Engineer: The target is a bacterial SnoaL-like domain-containing protein: MNRLDNPILQVLEGYTAAVWAKDVHAFVALYDRDAVIFDMWGTWSYNGIASWRAMAEGWFGSLGADRVIVDFSEAQTMAAADLAVIHAFATYKAVDANGQELRAMDNRLTMTLRQQADGWKIVHQHTSSPIEAGTAQVIFRR

The starting design is an 84-residue minibinder: MSLEEKKALKRKIIKKIEKLINEDFSIEERHEILDEIMEVLEKIGAANMFEGQIEYLKGIKNSEEFKKNAKDLLENFEIYAAFR

Structure prediction before any mutation:
């Protein structure tokens, strides 16, 4: 599917671009003001965009000269009227200023989106990685 | 918490895990260091993420096995730190 022809999948392209740019404003603009986010990284939930903005400020600010490439694969959409769901695999790669890979991880992502006057906005996001039962380790590679 | 405080706490966690990998400790000393790691993880809001893996490490008696699993903890924490 051509992502330029699917405005719902264009939200994923916006996500990739905003993370690469370390642009908090562009990143948060993808989300509805009242979005609820179930993130995998220890915080039980983010309720509303103020707390999610604070997360992005901390994350992007901590990167220094490093950047993160986000690639979505096997993305699928289901849409009816002004409501859509995306699920996908996401690969995150942290790279240094020379483009050298430092760390990488995979996780699974589900987004619920609603069409608003200014485009499709994320109203709910859920990310996870599996946990290995024996060691309680997160499994970061698909 | 300020950005600089969070970065310092992340480095502190990394250094403590590196000690477990690179040095030899009694079982009691390992548990003390793991408890210190958990305290810092609580300060940065990551305790829930790593609690199970820390408890798994506490159950390991063999030094080589312990160090191998401490390396897994370091790798997982460095991934966390790169993406949050």
């Amino acid at each position: 599917m051509n992502r330029l022809d699917n405005p719902i999948l264009q939200v994923l392209e916006g996500y990739t671009a905003a993370v690469w740019a370390k642009d908090v404003h562009a990143f948060v603009a993808l989300y509805d003001r009242d979005a609820v986010i179930f993130d995998m990284w220890g915080t039980w939930s983010y309720n509303g965009i103020a707390s999610w903005r604070a997360m992005a400020e901390g994350w992007f600010g901590s990167l220094g000269a490093d950047r993160v490439i986000v690639d979505f694969s096997e993305a699928q959409t289901m849409a009816a009227a002004d409501l859509a769901v995306i699920h996908a695999f996401a690969t995150y790669k942290a790279v240094d200023a020379n483009g050298q890979e430092l760390r990488a991880m995979d996780n699974r992502l589900t987004m619920t989106l609603r069409q608003q006057a200014d485009g499709w906005k994320i109203v709910h996001q859920h990310t996870s990685s599996p946990i290995e039962a024996g060691t309680a380790q997160v499994i970061f590679r698909r | 918490m300020s950005l600089e405080e969070k970065k310092a706490l992340k480095r502190k966690i990394i250094k403590k895990i590196e000690k477990l990998i690179n040095e030899d400790f009694s079982i009691e000393e390992r548990h003390e260091i793991l408890d210190e790691i958990m305290e810092v993880l609580e300060k940065i809001g990551a305790a829930n993420m790593f609690e199970g893996q820390i408890e798994y490490l506490k159950g390991i008696k063999n030094s080589e096995e312990f160090k191998k699993n401490a390396k897994d903890l370091l790798e997982n924490f460095e991934i966390y730190a790169a993406f949050r």

How does it sit?

Analyst: All structures and outcomes here are computed predictions, not measurements, and real binding may differ. Binder helix 4 makes most of the contacts, placing F83 in a pocket that includes target W59, V68, Y92 and M105. The binder's terminal R84 pairs with target D39. Helix 3 lies against target W41 and the loop from G134 to F140, while helix 1 touches a target helix at G58, G61 and S62.

Engineer: The first round is A82→M. This helix 4 alanine touches target R103 and has a backbone hydrogen bond to W59. Is the variant predicted to bind worse?

Analyst: No, far better, and it becomes the parent. Methionine keeps both interactions and reaches target A94 and L102. Its longer, flexible side chain probably fills hydrophobic space that alanine leaves empty.

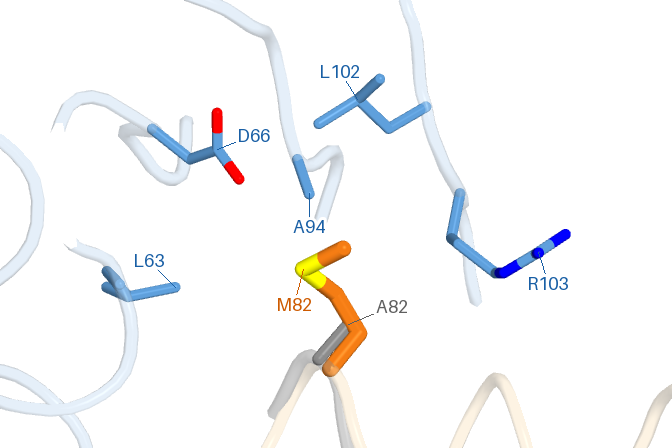
A82→M, with the old side chain gray, the new one orange, and target A94, L102 and R103 blue. Here and below, any dashes link polar atoms that lie close in one sampled model; the text follows the consensus of the predictions, so the two can differ.

Engineer: Next is I79→V + F83→Y. Binder I79 rests on target M105 and F140, and binder F83 fills the pocket. Does predicted affinity improve?

Analyst: No, it drops sharply. Valine keeps its partners and adds target W41, while tyrosine hydrogen-bonds to the target backbone at Y92, A94 and R103. Those bonds may not repay the cost of burying a hydroxyl, though either mutation could be responsible.

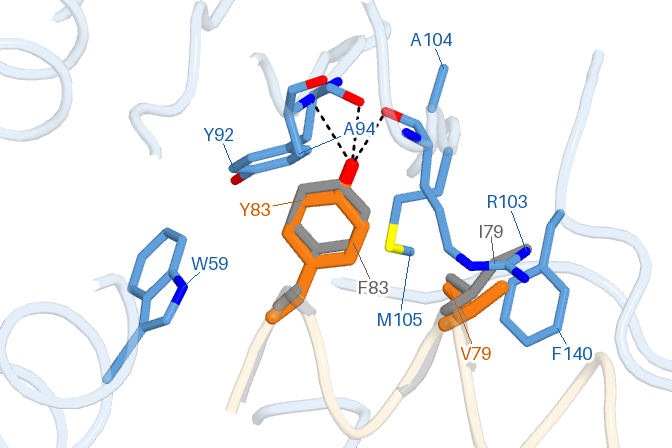
I79→V + F83→Y near target Y92, A94, M105 and F140.

Engineer: Y56→R + F83→I replaces the pocket ring and a helix 3 tyrosine lying on target G134 and T135. Gain, loss, or wash?

Analyst: A large predicted loss, with a shifted pose. Arginine finds no stable partner, and isoleucine picks up target W41 but loses V68 and A94, among others. Losing flat aromatic surface at either site could explain it.

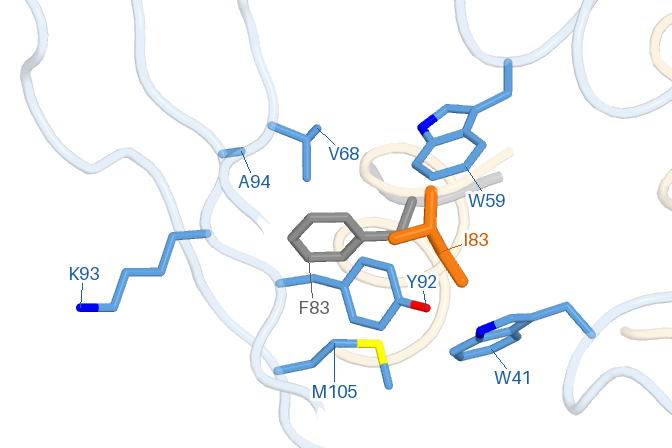
F83→I with target W41, W59, V68 and Y92.

Engineer: Binder Y80 touches target W41. Binder R84 forms the salt bridge to target D39 and leans on W41 and M55. Summarise the consequence of Y80→W + R84→H.

Analyst: Greatly reduced binding is predicted, and the binder cannot be placed reliably. Histidine is shorter and mostly neutral, so it may fail to replace the salt bridge, but the bulkier tryptophan could also contribute.

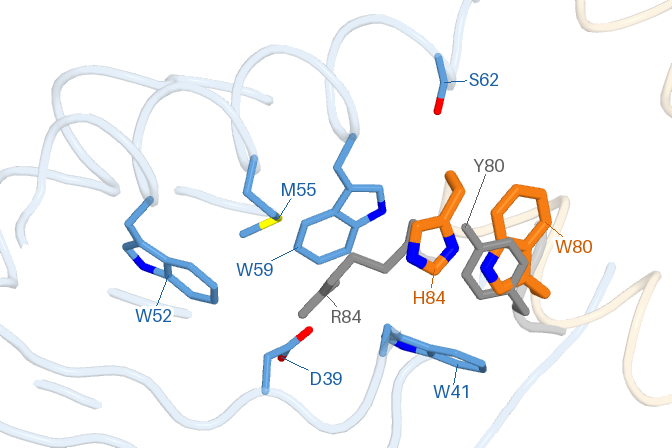
Y80→W + R84→H with target D39, W41 and M55.

Engineer: F83→Y + R84→L changes both the pocket residue and the partner of target D39. Should it bind worse?

Analyst: Yes, far worse by prediction. The pose is too uncertain for reading contacts. Leucine cannot pair with an aspartate, which plausibly adds to any cost of the pocket hydroxyl.

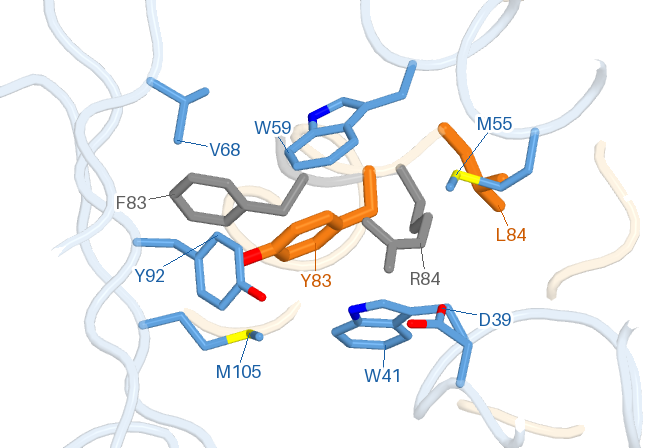
F83→Y + R84→L with target D39, W59 and Y92.

Engineer: In binder helix 3, N48 hydrogen-bonds to the backbone of target G42. Does N48→I + R84→F, which also replaces the salt-bridging arginine, improve affinity?

Analyst: No, predicted affinity falls steeply, and no dependable pose emerges. Neither new side chain can donate a hydrogen bond, so both polar links are presumably lost.

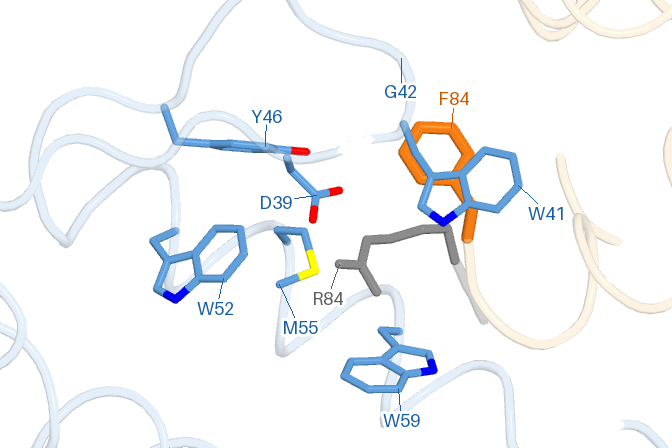
R84→F with target D39, W41 and M55.

Engineer: A quick check on L3→F, where the helix 1 leucine touches target G61 and S62: gain, loss, or wash?

Analyst: A large computed loss. The ring lies over target E57, G58 and G61, while binder Y56 loses its hold on target G134 and T135. Extra bulk against this helix may nudge the binder away from contacts elsewhere.

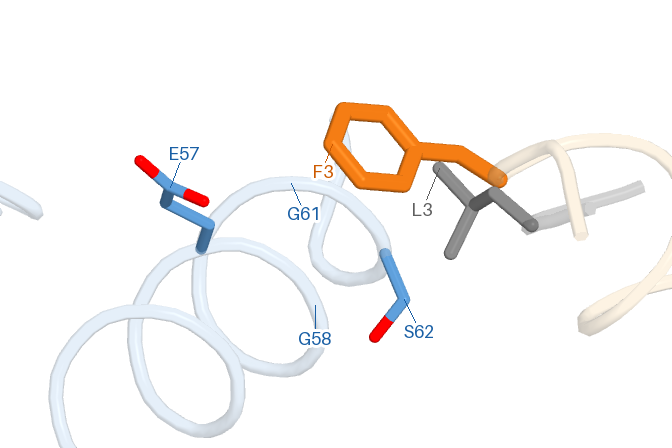
L3→F against target E57, G58, G61 and S62.

Engineer: What does Y56→E + E78→G do to binding? The tyrosine covers target G134 and T135, and the helix 4 glutamate pairs with target R103.

Analyst: Predicted binding is much reduced. The new glutamate makes no lasting contact, and glycine only grazes R103. Lost packing, the lost salt bridge and glycine's tendency to loosen helices could all contribute.

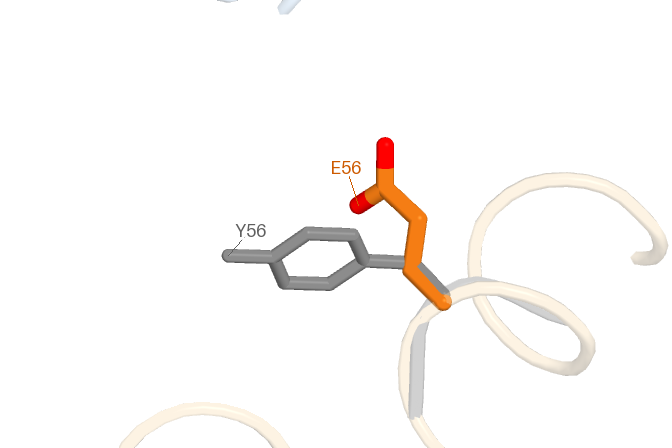
Y56→E, with the old binder overlaid on the new pose and no target residue near enough to draw.

Engineer: G45→N changes a binder loop glycine that just brushes target G42. Will it bind worse?

Analyst: No, about equally in the prediction, so the parent stays. Asparagine hydrogen-bonds to target T43, but that may merely replace a bond to water.

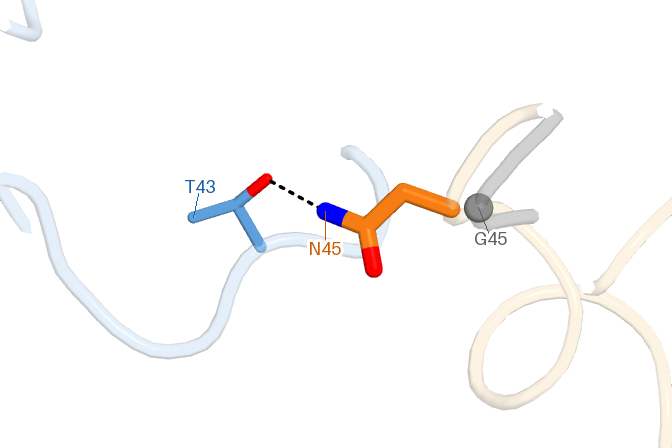
G45→N beside target T43.

Engineer: Binder M82 contacts target A94, L102 and R103, next to the pocket ring. Does M82→F + F83→D raise affinity?

Analyst: No, modelled affinity drops heavily, with no trustworthy placement. Burying a charged aspartate in a hydrophobic pocket is the likeliest problem, although the rigid ring at 82 may also fit poorly.

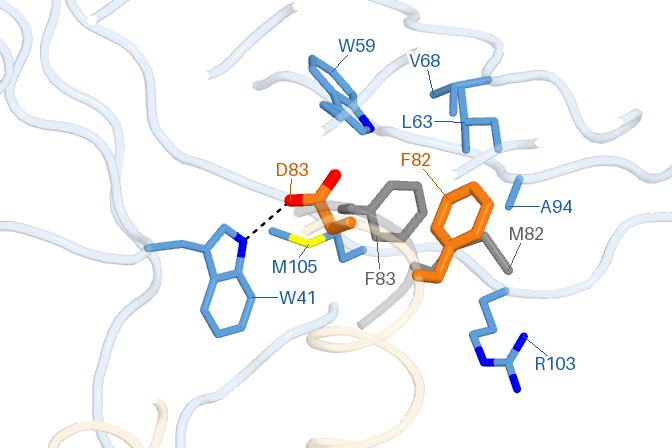
M82→F + F83→D with target W59, V68, A94 and M105.

Engineer: Now R84→I alone, replacing the arginine that meets target D39, W41 and M55. Gain, loss, or wash?

Analyst: A large predicted loss. Isoleucine retains only W41, and binder N48 lets go of target G42. This single mutation suggests that hydrophobic contact cannot substitute for arginine's charge and reach.

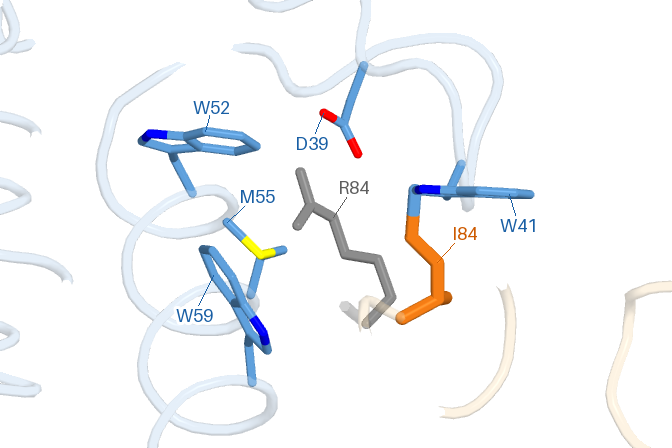
R84→I with target D39, W41 and M55.

Engineer: Sum up I79→L + F83→Y, changing the isoleucine on target M105 and F140 along with the pocket phenylalanine.

Analyst: Much weaker binding is expected. Leucine trades target M105 for R103. Tyrosine again bonds to the target backbone but loses W59. Both may disturb a close fit, and their shares cannot be separated.

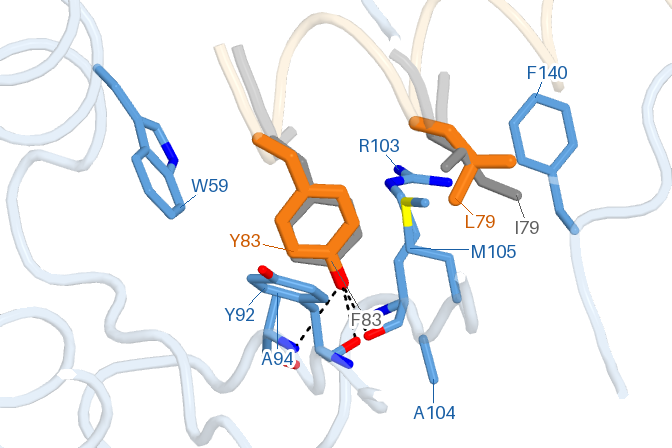
I79→L + F83→Y with target W59, R103, M105 and F140.

Engineer: In L3→I + N76→S, the leucine touches target G61 and S62. The helix 4 asparagine touches target F140 and bonds to the V138 backbone. Is this one going to bind worse?

Analyst: No, it is predicted to bind better and becomes the parent. Isoleucine keeps the same partners, serine only skims target Q137 and F140, and binder M49 gains contact with target V138. The smaller serine may let that loop settle, but neither mutation is isolated.

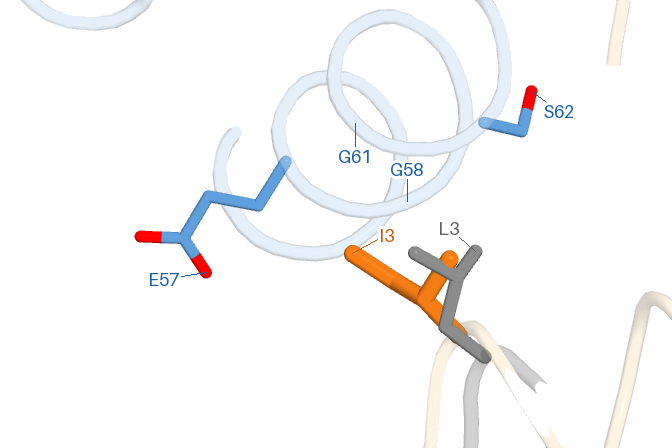
L3→I against target G58, G61 and S62.

Engineer: Does E78→W + Y80→M improve affinity? The glutamate pairs with target R103, and the tyrosine rests on target W41.

Analyst: No, predicted affinity drops. Each replacement touches the same partner, and binder E75 takes over the salt bridge. That bridge may be a poorer substitute, or methionine may cover W41 less well than a ring.

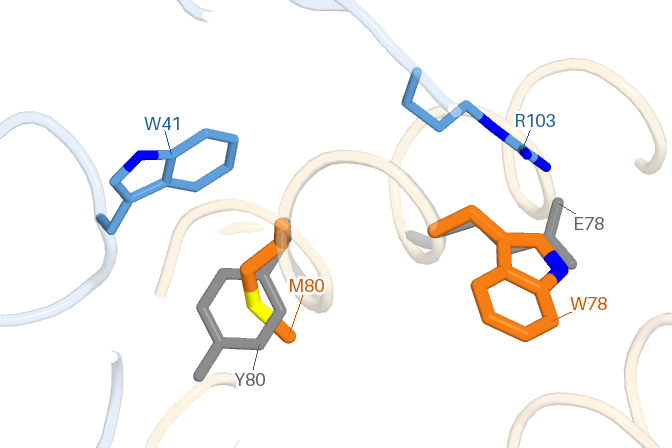
E78→W + Y80→M with target W41 and R103.

Engineer: Binder K7 hardly reaches target S62, while binder M49 in helix 3 meets target W41, V138 and F140. Is K7→N + M49→F a gain, loss, or wash?

Analyst: A predicted gain, and both mutations enter the parent. Asparagine settles against S62, while phenylalanine keeps methionine's partners and adds target M40. A broad ring plausibly suits this hydrophobic patch, though the asparagine may share the credit.

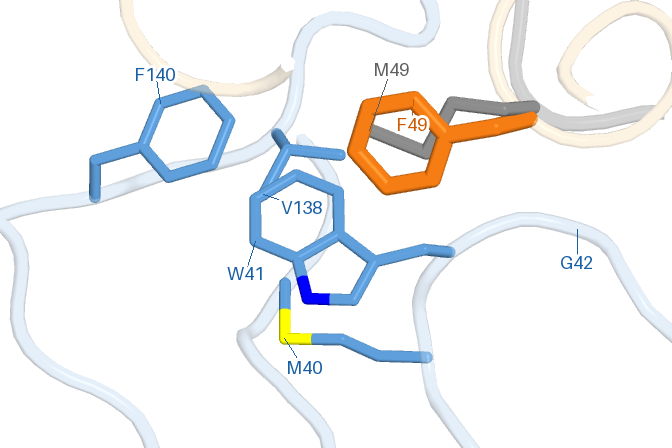
M49→F among target M40, W41, V138 and F140.

Engineer: What is the consequence of Y56→F, at the ring lying on target G134 and T135?

Analyst: Predicted binding is essentially unaltered, and the parent keeps tyrosine. Phenylalanine touches the same residues, suggesting that the hydroxyl contributes little.

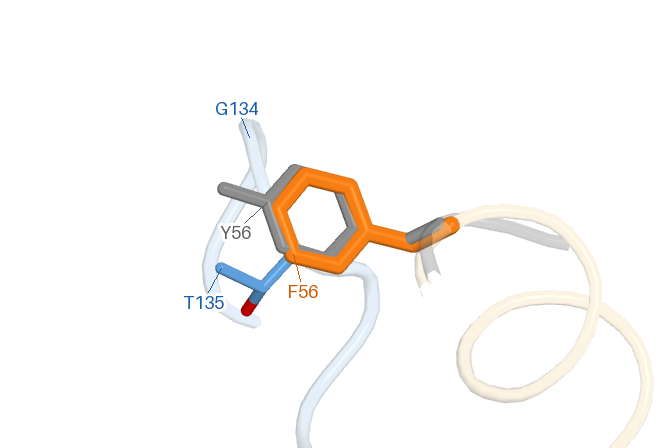
Y56→F over target G134 and T135.

Engineer: Q53→N + F83→I alters a helix 3 glutamine touching target Q137, plus the pocket ring. Should binding be worse?

Analyst: Yes, far worse as modelled. The shorter asparagine loses Q137, and isoleucine touches only target W41 and W59. Leaving the pocket's strands uncovered probably hurts, though the pair does not prove it.

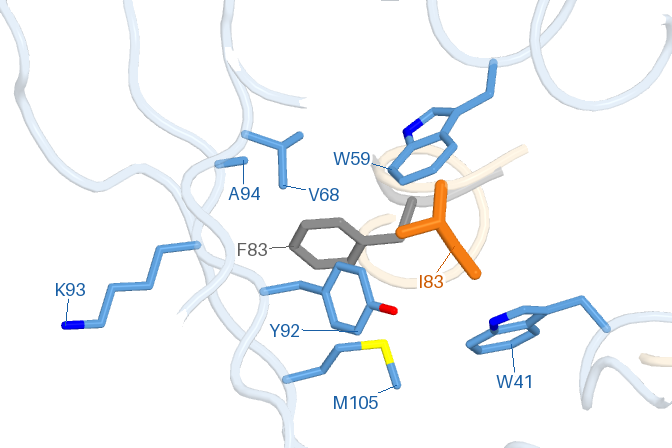
F83→I with target W41, W59, Y92 and M105.

Engineer: Binder F49 spans target M40, W41, V138 and F140, and binder Y80 also meets W41. Does F49→L + Y80→F improve affinity?

Analyst: No, computed affinity declines. Both new residues touch only target W41. Leucine's reduced coverage is the more visible explanation, but the missing hydroxyl at 80 could matter too.

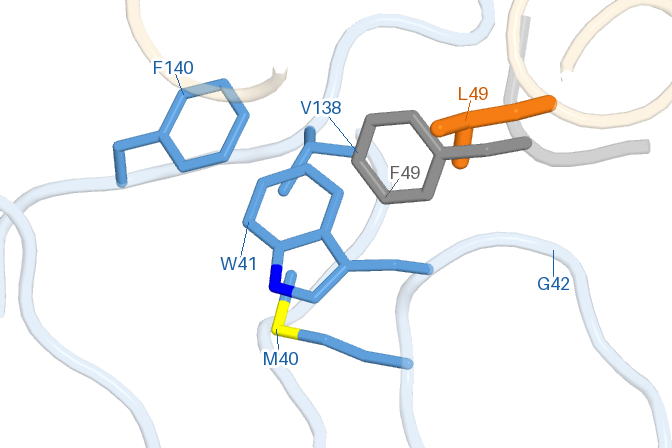
F49→L with target M40, W41, V138 and F140.

Engineer: F49→L + F83→Y changes the ring on that same patch and the one against target V68, Y92 and M105. Gain, loss, or wash?

Analyst: A predicted loss. Leucine again keeps only target W41, while tyrosine bonds to the backbone of target Y92, A94 and R103. Those bonds apparently do not compensate for the lost packing.

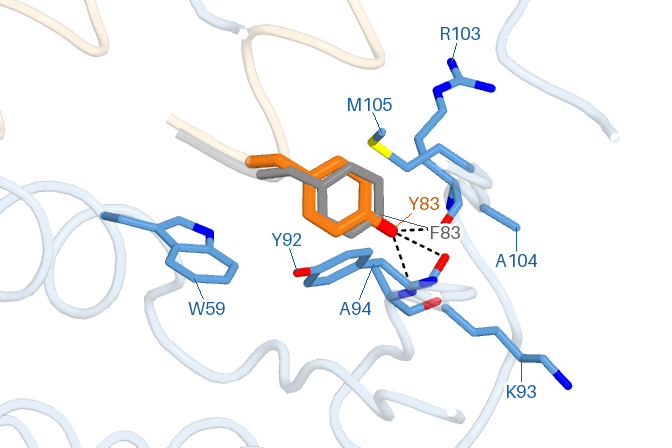
F83→Y with target W59, Y92, A94 and R103.

Engineer: Which design comes out best overall?

Analyst: The one carrying L3→I + K7→N + M49→F + N76→S + A82→M. It has a confidently modelled interface and is predicted to bind far better than the start: MSIEEKNALKRKIIKKIEKLINEDFSIEERHEILDEIMEVLEKIGAANFFEGQIEYLKGIKNSEEFKKNAKDLLESFEIYAMFR

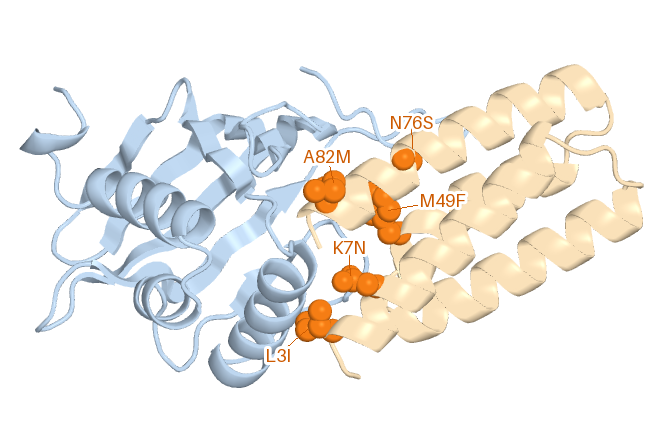
The final complex, with the target pale blue, the binder pale orange and the mutated side chains as orange spheres.

Engineer: What does this target want from a binder?

Analyst: The predictions favor well-fitted hydrophobic packing flanked by salt bridges. The clearest evidence is for methionine at binder position 82, reaching the target strands, and arginine at 84, pairing with target D39. Paired mutations also support phenylalanine at 83 in the pocket and at 49 on the patch around target W41 and F140. More tentatively, they support isoleucine at 79, tyrosine at 80 and glutamate at 78, facing target R103. Either tyrosine or phenylalanine serves at 56, and isoleucine at 3, asparagine at 7 and serine at 76 are supported only in combination.

The predictions disfavor a bulky ring at 3, an uncharged residue at 84, leucine at 49, and a smaller or more polar residue at 83. Here, added hydrogen bonds bring no predicted gain, whereas each improvement comes with new hydrophobic contact.